# Mutations in a minibinder against DNA polymerase III subunit chi

The target was DNA polymerase III subunit chi from a Gammaproteobacteria bacterium.

Target sequence: MSEFTVTFLSVPINSDLDLVRLICLLTGELTRGKQNVHILTENQDMSTQIDDTMWVYPDHRFIPHSVANHSIPNCLVTISSNCKTIPKTDVLINLTSKILDERNSVASIYEIATREHIQLTAAREKFRAYQQQKIPIHHRHVDDWETSTLIQ

Starting binder sequence: SEETKKEVDELVDEMENLIDKSREVAKKKDKHFFRIVKKLKAALGRYLKLTAGMSDEEKKEEYEIAREDLRIQLAVLRQRLKELQ

Here is the predicted structure of the unmutated complex.
Amino acid sequence: MSEFTVTFLSVPINSDLDLVRLICLLTGELTRGKQNVHILTENQDMSTQIDDTMWVYPDHRFIPHSVANHSIPNCLVTISSNCKTIPKTDVLINLTSKILDERNSVASIYEIATREHIQLTAAREKFRAYQQQKIPIHHRHVDDWETSTLIQ
Amino acid sequence: SEETKKEVDELVDEMENLIDKSREVAKKKDKHFFRIVKKLKAALGRYLKLTAGMSDEEKKEEYEIAREDLRIQLAVLRQRLKELQ
């Protein structure tokens, strides 16, 4: 029985555009491994930014994805801003400022640590929250995030 | 394989045709989605150029992944356009 895991992915990113691109790349890697992915965003504007970009990025991929309330067979990626209705998920990418309270439907979580001050502060607070709950944390730092493998 | 490549080429053609046929509706009803479909058509062109430059073994892997992904992505595109009608 595999244990629930959390990975903090640390990247030298300072802009929202680069963050969205990172999420597309990470999602693309996860879906090549046939894992279903839920991207939990802070708000609808963030969901829209990721949706828009994932249609066309990365250039060599066409990552199938749907937004909340659309059901497409065999689509591995969903995006929503509602933390209370998380579907059964292999990997959740948490783009919110707080750790997820109800994790029963999620096998693993990716947390993103950027160099943007607000995002970095939130990542540190989430790291401490996971430690306090004694949840195992894996930490991965990637400098060249556009061309490097993001998952182990 | 040559069969997988043909399937990918057919899916790209089908997606481009759908984009072309839907441009007027998208432009009038959802300027945001209209920008997405324009960018998508350009992205399909870049994908074809990228894969043309790959080795035969790399192409084989890319076409296997792309066939399934494009099939699903085409279904998503059709759903989005149906909702505009």

All structures and effects on binding described here were computational predictions, not measurements.

## Round 1: Phe33Met

Phe33Met, in the binder's second helix, raised predicted affinity. Phe33 had only grazed target Trp55, and methionine made no persistent contact. Elsewhere, binder His32 and Gln73 gained hydrogen bonds to target Asp51 and His65, respectively, while binder Arg46 lost its salt bridge to target Asp59. Any benefit was therefore probably indirect. The mutant became the parent sequence.

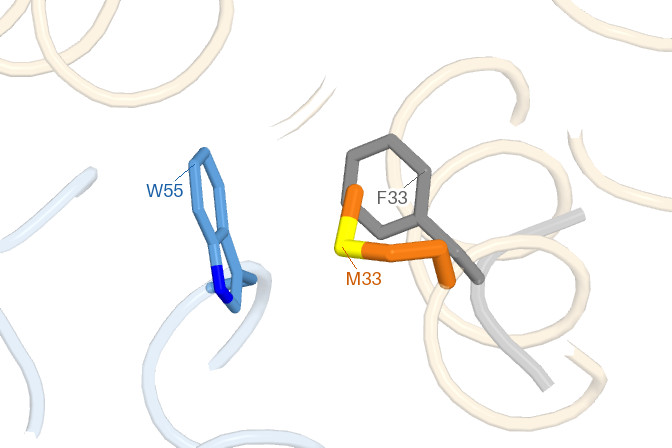
Phe33Met beside target Trp55, with the old side chain in gray, the new one in orange and target residues in blue. Each close-up shows one of several predicted models, with close polar atoms joined by dashes; a bond that most other predictions lack is treated as absent in the text.

## Round 2: Lys39Glu/Ile65Val/Gln73His

Lys39Glu/Ile65Val/Gln73His was predicted to be damaging and was discarded. In the third helix, His73 lay against target Trp55 and Phe62 but lacked the glutamine's hydrogen bonds to target Ile63 and His65. Val65 touched target Arg32, and Glu39, like the lysine, only skimmed target Val56. Either the lost bonds or a charge reversal facing an acidic surface could have contributed.

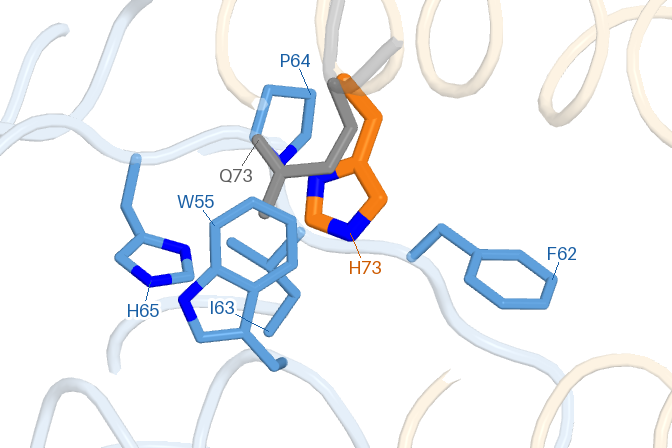
Gln73His with target Trp55, Phe62, Ile63, Pro64 and His65.

## Round 3: Glu16Phe

Glu16Phe left predicted affinity essentially unchanged. Neither side chain at this first-helix position engaged the target, so the aromatic ring had no partner there. The parent sequence was retained.

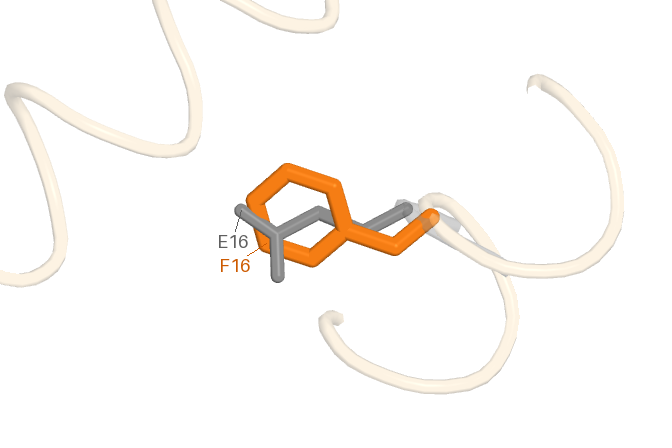
Glu16Phe, with no target residue near enough to be drawn.

## Round 4: Glu3Gln/Asp30Gly/Ala43Lys

Glu3Gln/Asp30Gly/Ala43Lys was predicted to be advantageous. Binder positions 3 and 30 lay outside the interface. In the second helix, Ala43 had touched only target Val56, whereas lysine also reached Asp59 and Phe62 and hydrogen-bonded to the backbone of Pro58 and Arg61. Binder Arg46 and Glu62 formed salt bridges with target Asp59 and Arg32, respectively, although binder His32 lost several contacts.

A long side chain ending in an amine suits a loop with exposed carbonyls, making Lys43 the likeliest contributor, though it was not introduced alone. All three mutations were carried forward.

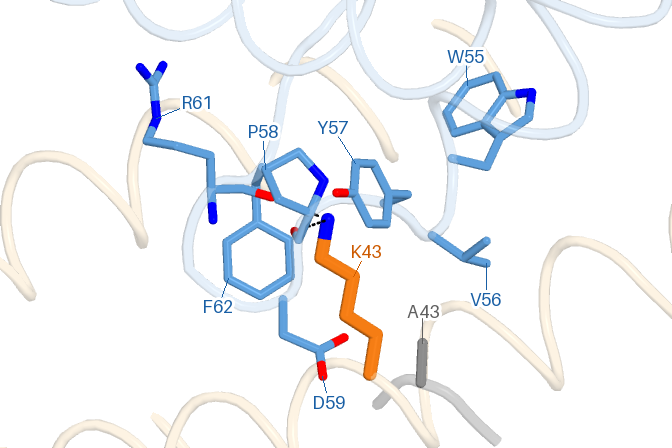
Ala43Lys with target Val56, Pro58, Asp59, Arg61 and Phe62.

## Round 5: Leu70Lys

With Leu70Lys, predicted affinity fell. Both side chains reached target Phe62 from the third helix, but binder Leu40 lost contact with that ring, and the salt bridge from binder Glu62 disappeared. Lysine probably fitted this hydrophobic site less well than leucine, and it was not kept.

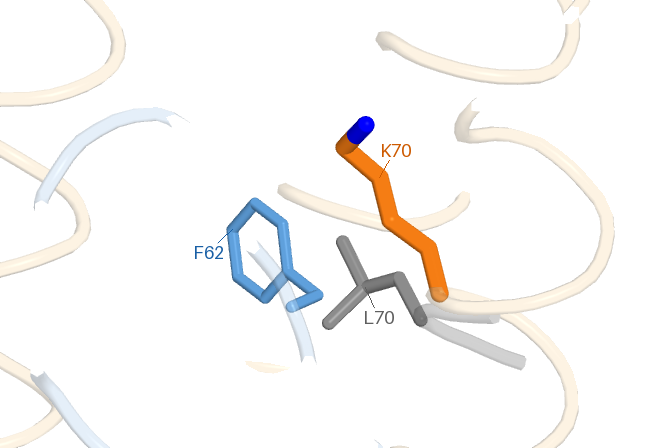
Leu70Lys beside target Phe62.

## Round 6: Leu40Glu/Arg46Ile/Leu70Met

Leu40Glu/Arg46Ile/Leu70Met was expected to hurt binding severely and was rejected. Glu40 touched target Trp55 instead of Phe62, placing a negative charge by an aromatic patch flanked by aspartates. Ile46 could not replace the salt bridge to target Asp59, while Met70 preserved the Phe62 contact. Unfavorable electrostatics may have mattered, but the three effects could not be separated.

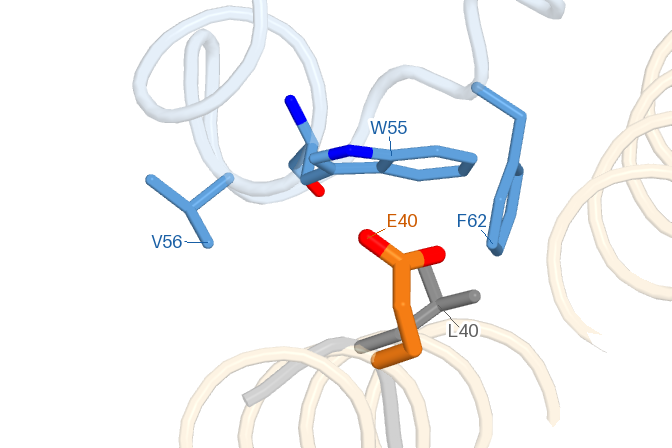
Leu40Glu with target Trp55, Val56 and Phe62.

## Round 7: Tyr47Ala/Ala66Arg/Gln73Leu

Tyr47Ala/Ala66Arg/Gln73Leu was predicted to be tolerated, with no clear gain, so the parent sequence stood. Ala47 gave up the tyrosine's contacts with target His60 and Phe62, while Arg66 still touched Phe62. Leu73 lost the backbone hydrogen bond to target Ile63 but stayed against Trp55, Phe62 and Pro64. New contacts from binder Met33, Ile36 and Leu40 may have offset the losses.

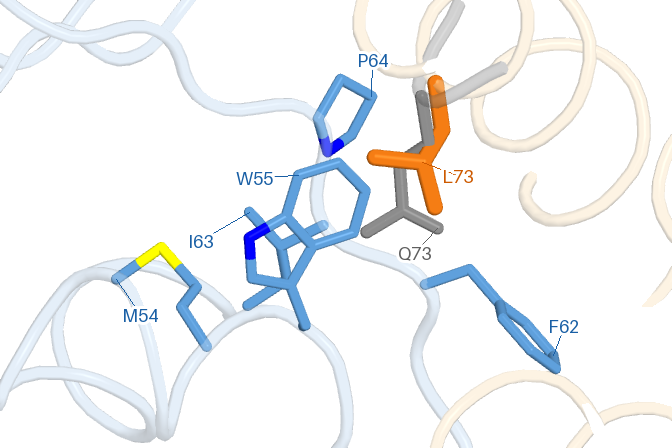
Gln73Leu with target Trp55, Phe62, Ile63 and Pro64.

## Round 8: Tyr47Trp/Glu62Asn/Ala66Leu

Tyr47Trp/Glu62Asn/Ala66Leu made little difference to predicted affinity and was not adopted. Trp47 kept the contacts with target His60 and Phe62 and added a hydrogen bond to the His60 backbone. Asn62 lost the salt bridge to target Arg32, and Leu66 remained against target Phe62. The gain and loss may have cancelled, or both may have been minor.

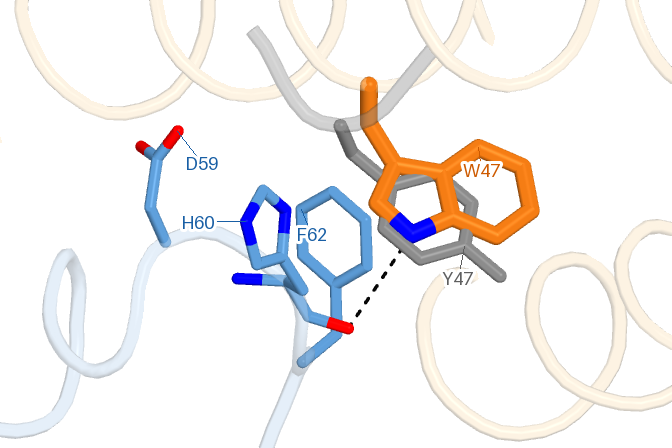
Tyr47Trp with target Asp59, His60 and Phe62.

## Round 9: Lys43Gln/Leu50Ile/Leu70Met

Lys43Gln/Leu50Ile/Leu70Met lowered predicted affinity sharply and was discarded. Gln43 retained both backbone hydrogen bonds but lacked the positive charge and the contact with target Asp59. Ile50 also lost Asp59 and only brushed His60, while Met70 still met target Phe62. A looser hold on the acidic loop was plausible, although Leu70Met was shared with round 6 and could also have contributed.

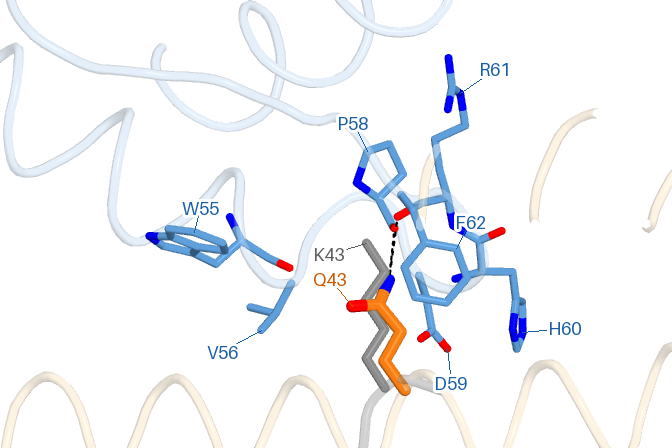
Lys43Gln with target Val56, Pro58, Asp59, Arg61 and Phe62.

## Round 10: Tyr47Val/Ile72Ala/Gln73Lys

Tyr47Val/Ile72Ala/Gln73Lys was predicted to be highly damaging and was set aside. Val47 still touched target His60 and Phe62, and the smaller Ala72 kept Pro64 and Asn74 but lost Cys75. Lys73 added hydrogen bonds to the backbone of target Met54 and Trp55. The cost of burying its charge, or the thinner packing at binder position 72, may have outweighed those bonds.

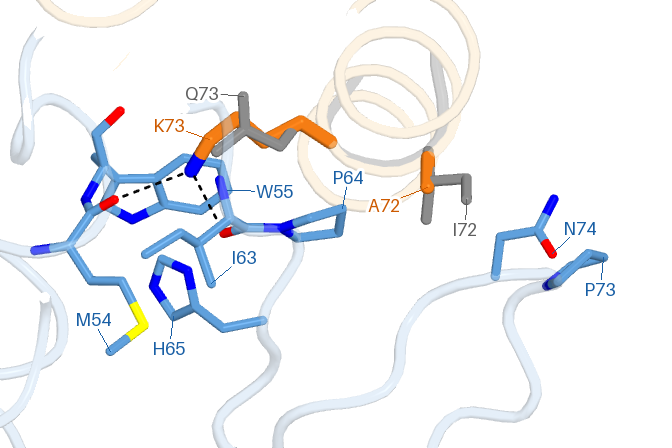
Gln73Lys and Ile72Ala with target Met54, Trp55, Ile63, Pro64 and Asn74.

## Round 11: Gln73His

Gln73His alone was predicted to be tolerated, without improving on the parent sequence, which was kept. Histidine maintained contact with target Trp55, Phe62, Ile63 and Pro64 but lost the Ile63 hydrogen bond, suggesting that this bond was dispensable. The result cast suspicion on the other mutations of round 2, although the parent sequence had since changed.

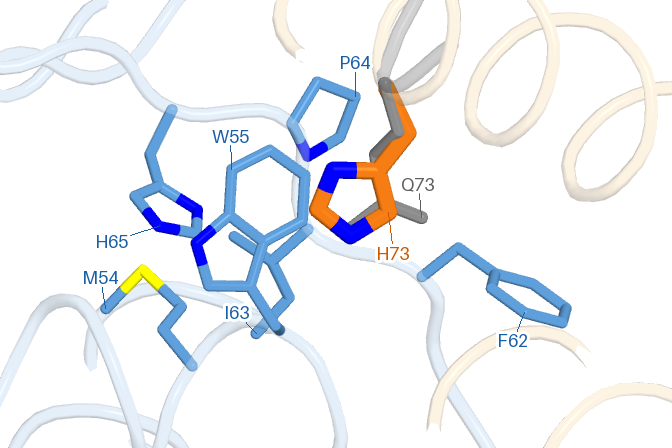
Gln73His with target Trp55, Phe62, Ile63 and Pro64.

## Round 12: Arg46Lys/Leu70Tyr/Leu77Phe

For Arg46Lys/Leu70Tyr/Leu77Phe, predicted affinity declined, and none of the mutations was retained. Lys46 kept the charge but not the salt bridge to target Asp59, perhaps because lysine is shorter than arginine. Tyr70 and Phe77 still touched target Phe62 and Trp55, respectively. Their bulk may have disturbed neighbors, since binder Leu40 and Gln73 both lost Phe62.

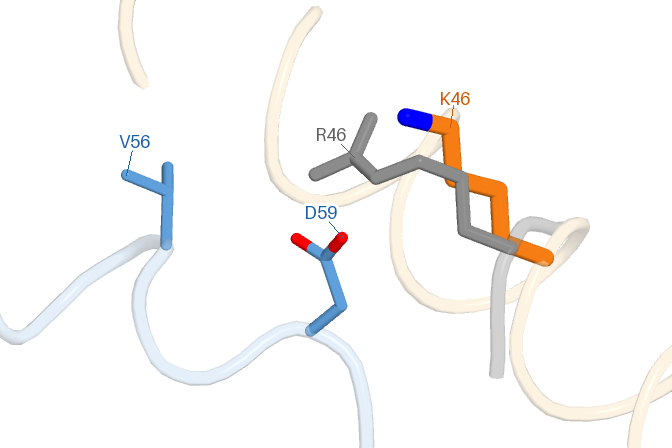
Arg46Lys with target Val56 and Asp59.

## Round 13: Lys43Phe

Lys43Phe caused a large fall in predicted affinity and was rejected. Phenylalanine touched only target Phe62, giving up Val56, Asp59 and the backbone hydrogen bonds to Pro58 and Arg61. This single mutation supported the inference that the target loop needed a long, positively charged hydrogen-bond donor here.

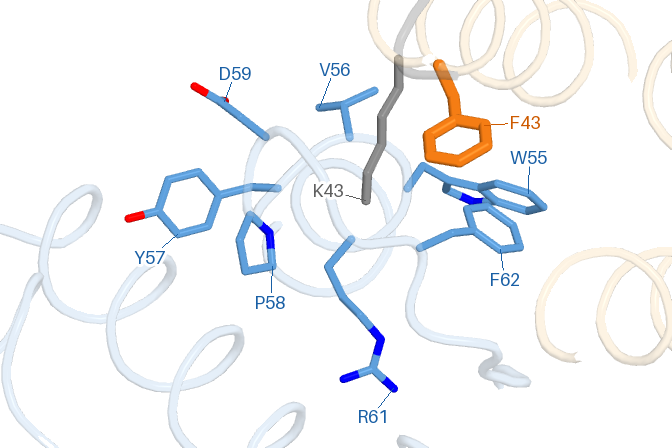
Lys43Phe with target Val56, Pro58, Asp59, Arg61 and Phe62.

## Round 14: Lys39Ile/Asp69Val/Glu83Leu

Lys39Ile/Asp69Val/Glu83Leu was expected to hurt binding, so the parent sequence was unchanged. Ile39 stayed against target Val56. In the third helix, Val69 lost the salt bridge to target Arg61, and Leu83 lost the hydrogen bond to target His70. Both kept their nonpolar contacts, which apparently did not compensate for the missing carboxylates, though neither was tested alone.

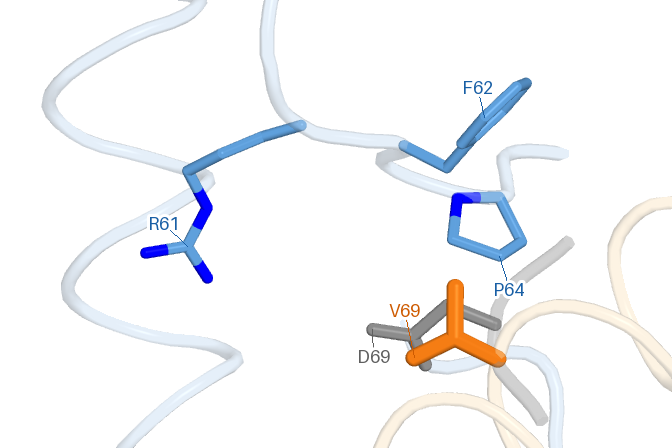
Asp69Val with target Arg61, Phe62 and Pro64.

## Round 15: Val76Phe

Val76Phe was neutral for predicted affinity and was not carried forward. The ring kept the valine's contacts with target Trp55 and Ile72 and also reached His70. However, binder Ile72 lost target Cys75 and binder Gln73 lost target Phe62, so the larger side chain seemed to trade one contact for others.

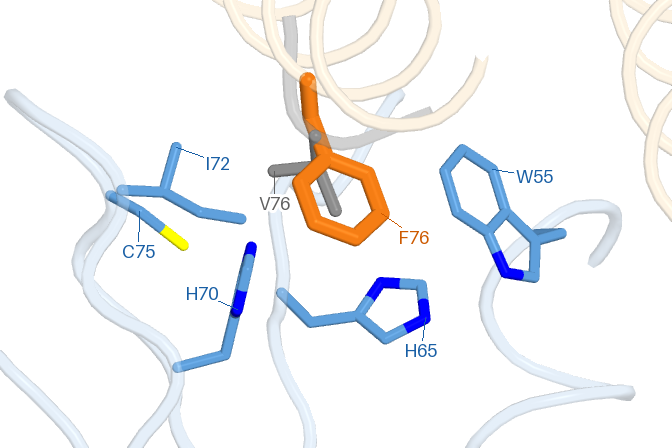
Val76Phe with target Trp55, His70 and Ile72.

## Round 16: Ile36Val/Leu44Met/Ile72Tyr

Ile36Val/Leu44Met/Ile72Tyr was predicted to be tolerated but offered no advantage over the parent sequence, which remained in place. Val36 still met target Trp55, and Met44 made fuller contact with Phe62 than leucine had. Tyr72 kept target Pro64 but lost Asn74 and Cys75, suggesting that those contacts were not essential.

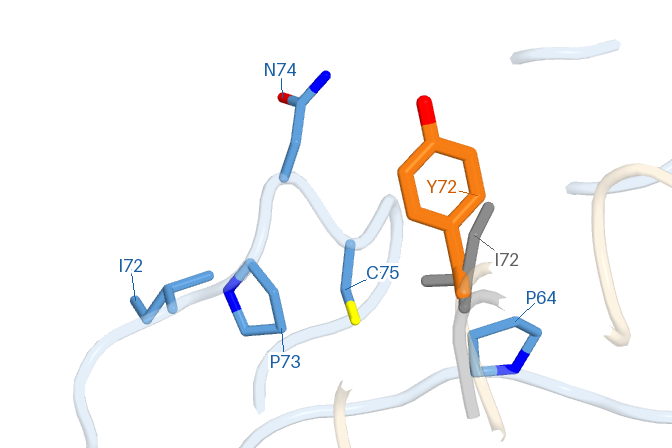
Ile72Tyr with target Pro64, Asn74 and Cys75.

## Round 17: His32Lys

His32Lys increased predicted affinity. At this second-helix position, a hydrogen bond to target Asp52 became a salt bridge, with no other contact changes. Lysine is reliably charged at neutral pH, unlike histidine, and probably complemented the carboxylate better. The mutant became the parent sequence.

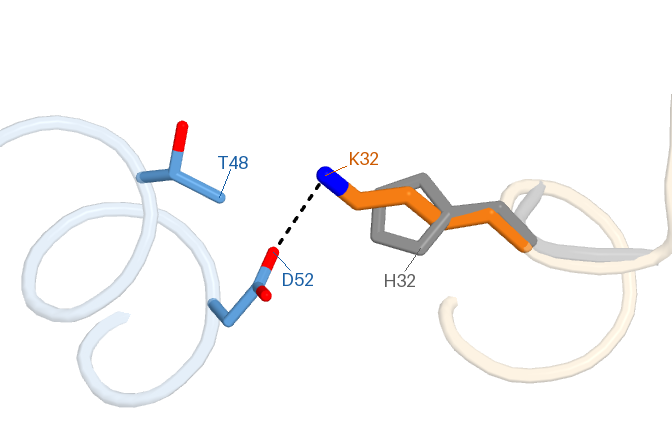
His32Lys with target Thr48 and Asp52.

## Round 18: Lys27Gln/Lys29Leu/Leu40Lys

Lys27Gln/Lys29Leu/Leu40Lys was expected to help binding, and all three mutations were kept. Binder positions 27 and 29, in the first helix, did not engage the target. Lys40 exchanged the leucine's contact with target Phe62 for glancing ones with Trp55, Val56 and Phe62. Meanwhile, binder Met33 gained target Trp55, Ile36 gained target Asp52, and Lys43 added a hydrogen bond to the target Val56 backbone.

Positive charge at position 40 may have suited the nearby aspartates, consistent with round 6, but the contacts did not clearly explain the gain.

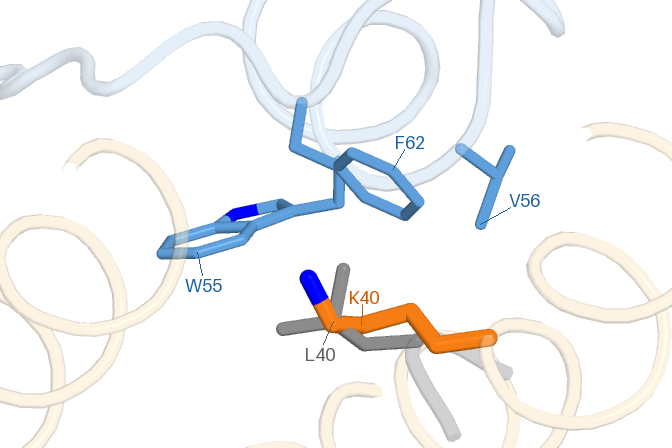
Leu40Lys with target Trp55, Val56 and Phe62.

## Final design

The best design was that of round 18, with predicted affinity far above the starting binder's and a confidently modelled interface. It carried Glu3Gln/Lys27Gln/Lys29Leu/Asp30Gly/His32Lys/Phe33Met/Leu40Lys/Ala43Lys.

Final binder sequence: SEQTKKEVDELVDEMENLIDKSREVAQKLGKKMFRIVKKKKAKLGRYLKLTAGMSDEEKKEEYEIAREDLRIQLAVLRQRLKELQ

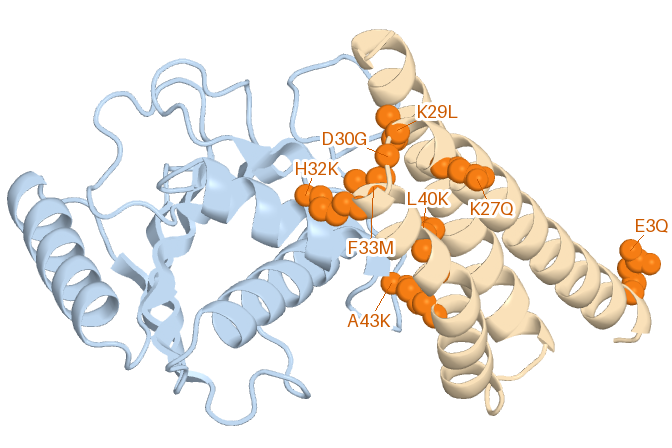
The final complex, with the target in pale blue, the binder in pale orange and side chains differing from the start as orange spheres.

## What the predictions favored

The predictions favored positive side chains along the binder's second helix: Lys43 against the backbone of the target's Val56–Arg61 segment, Lys32 at target Asp52, and Arg46 at target Asp59. Single mutations supported the two lysines most directly.

These charges bordered a hydrophobic center, where binder Ile36, Val76 and Leu77 covered target Trp55 and binder Leu70 met target Phe62. Every variant that replaced Leu70 had lower predicted affinity, although only lysine was tested alone. Binder position 73 accepted uncharged side chains, and positions 47 and 76 accommodated different sizes without gain. The favored design also kept binder Asp69 and Glu83 opposite target Arg61 and His70, respectively, and binder Arg80 opposite target Asp51.

The predictions argued against an aromatic residue at binder position 43 and lysine at 70. Less certainly, because the mutations came in combinations, they disfavored glutamate at 39 or 40, lysine at 73, and replacing Arg46 or the carboxylates at 69 and 83.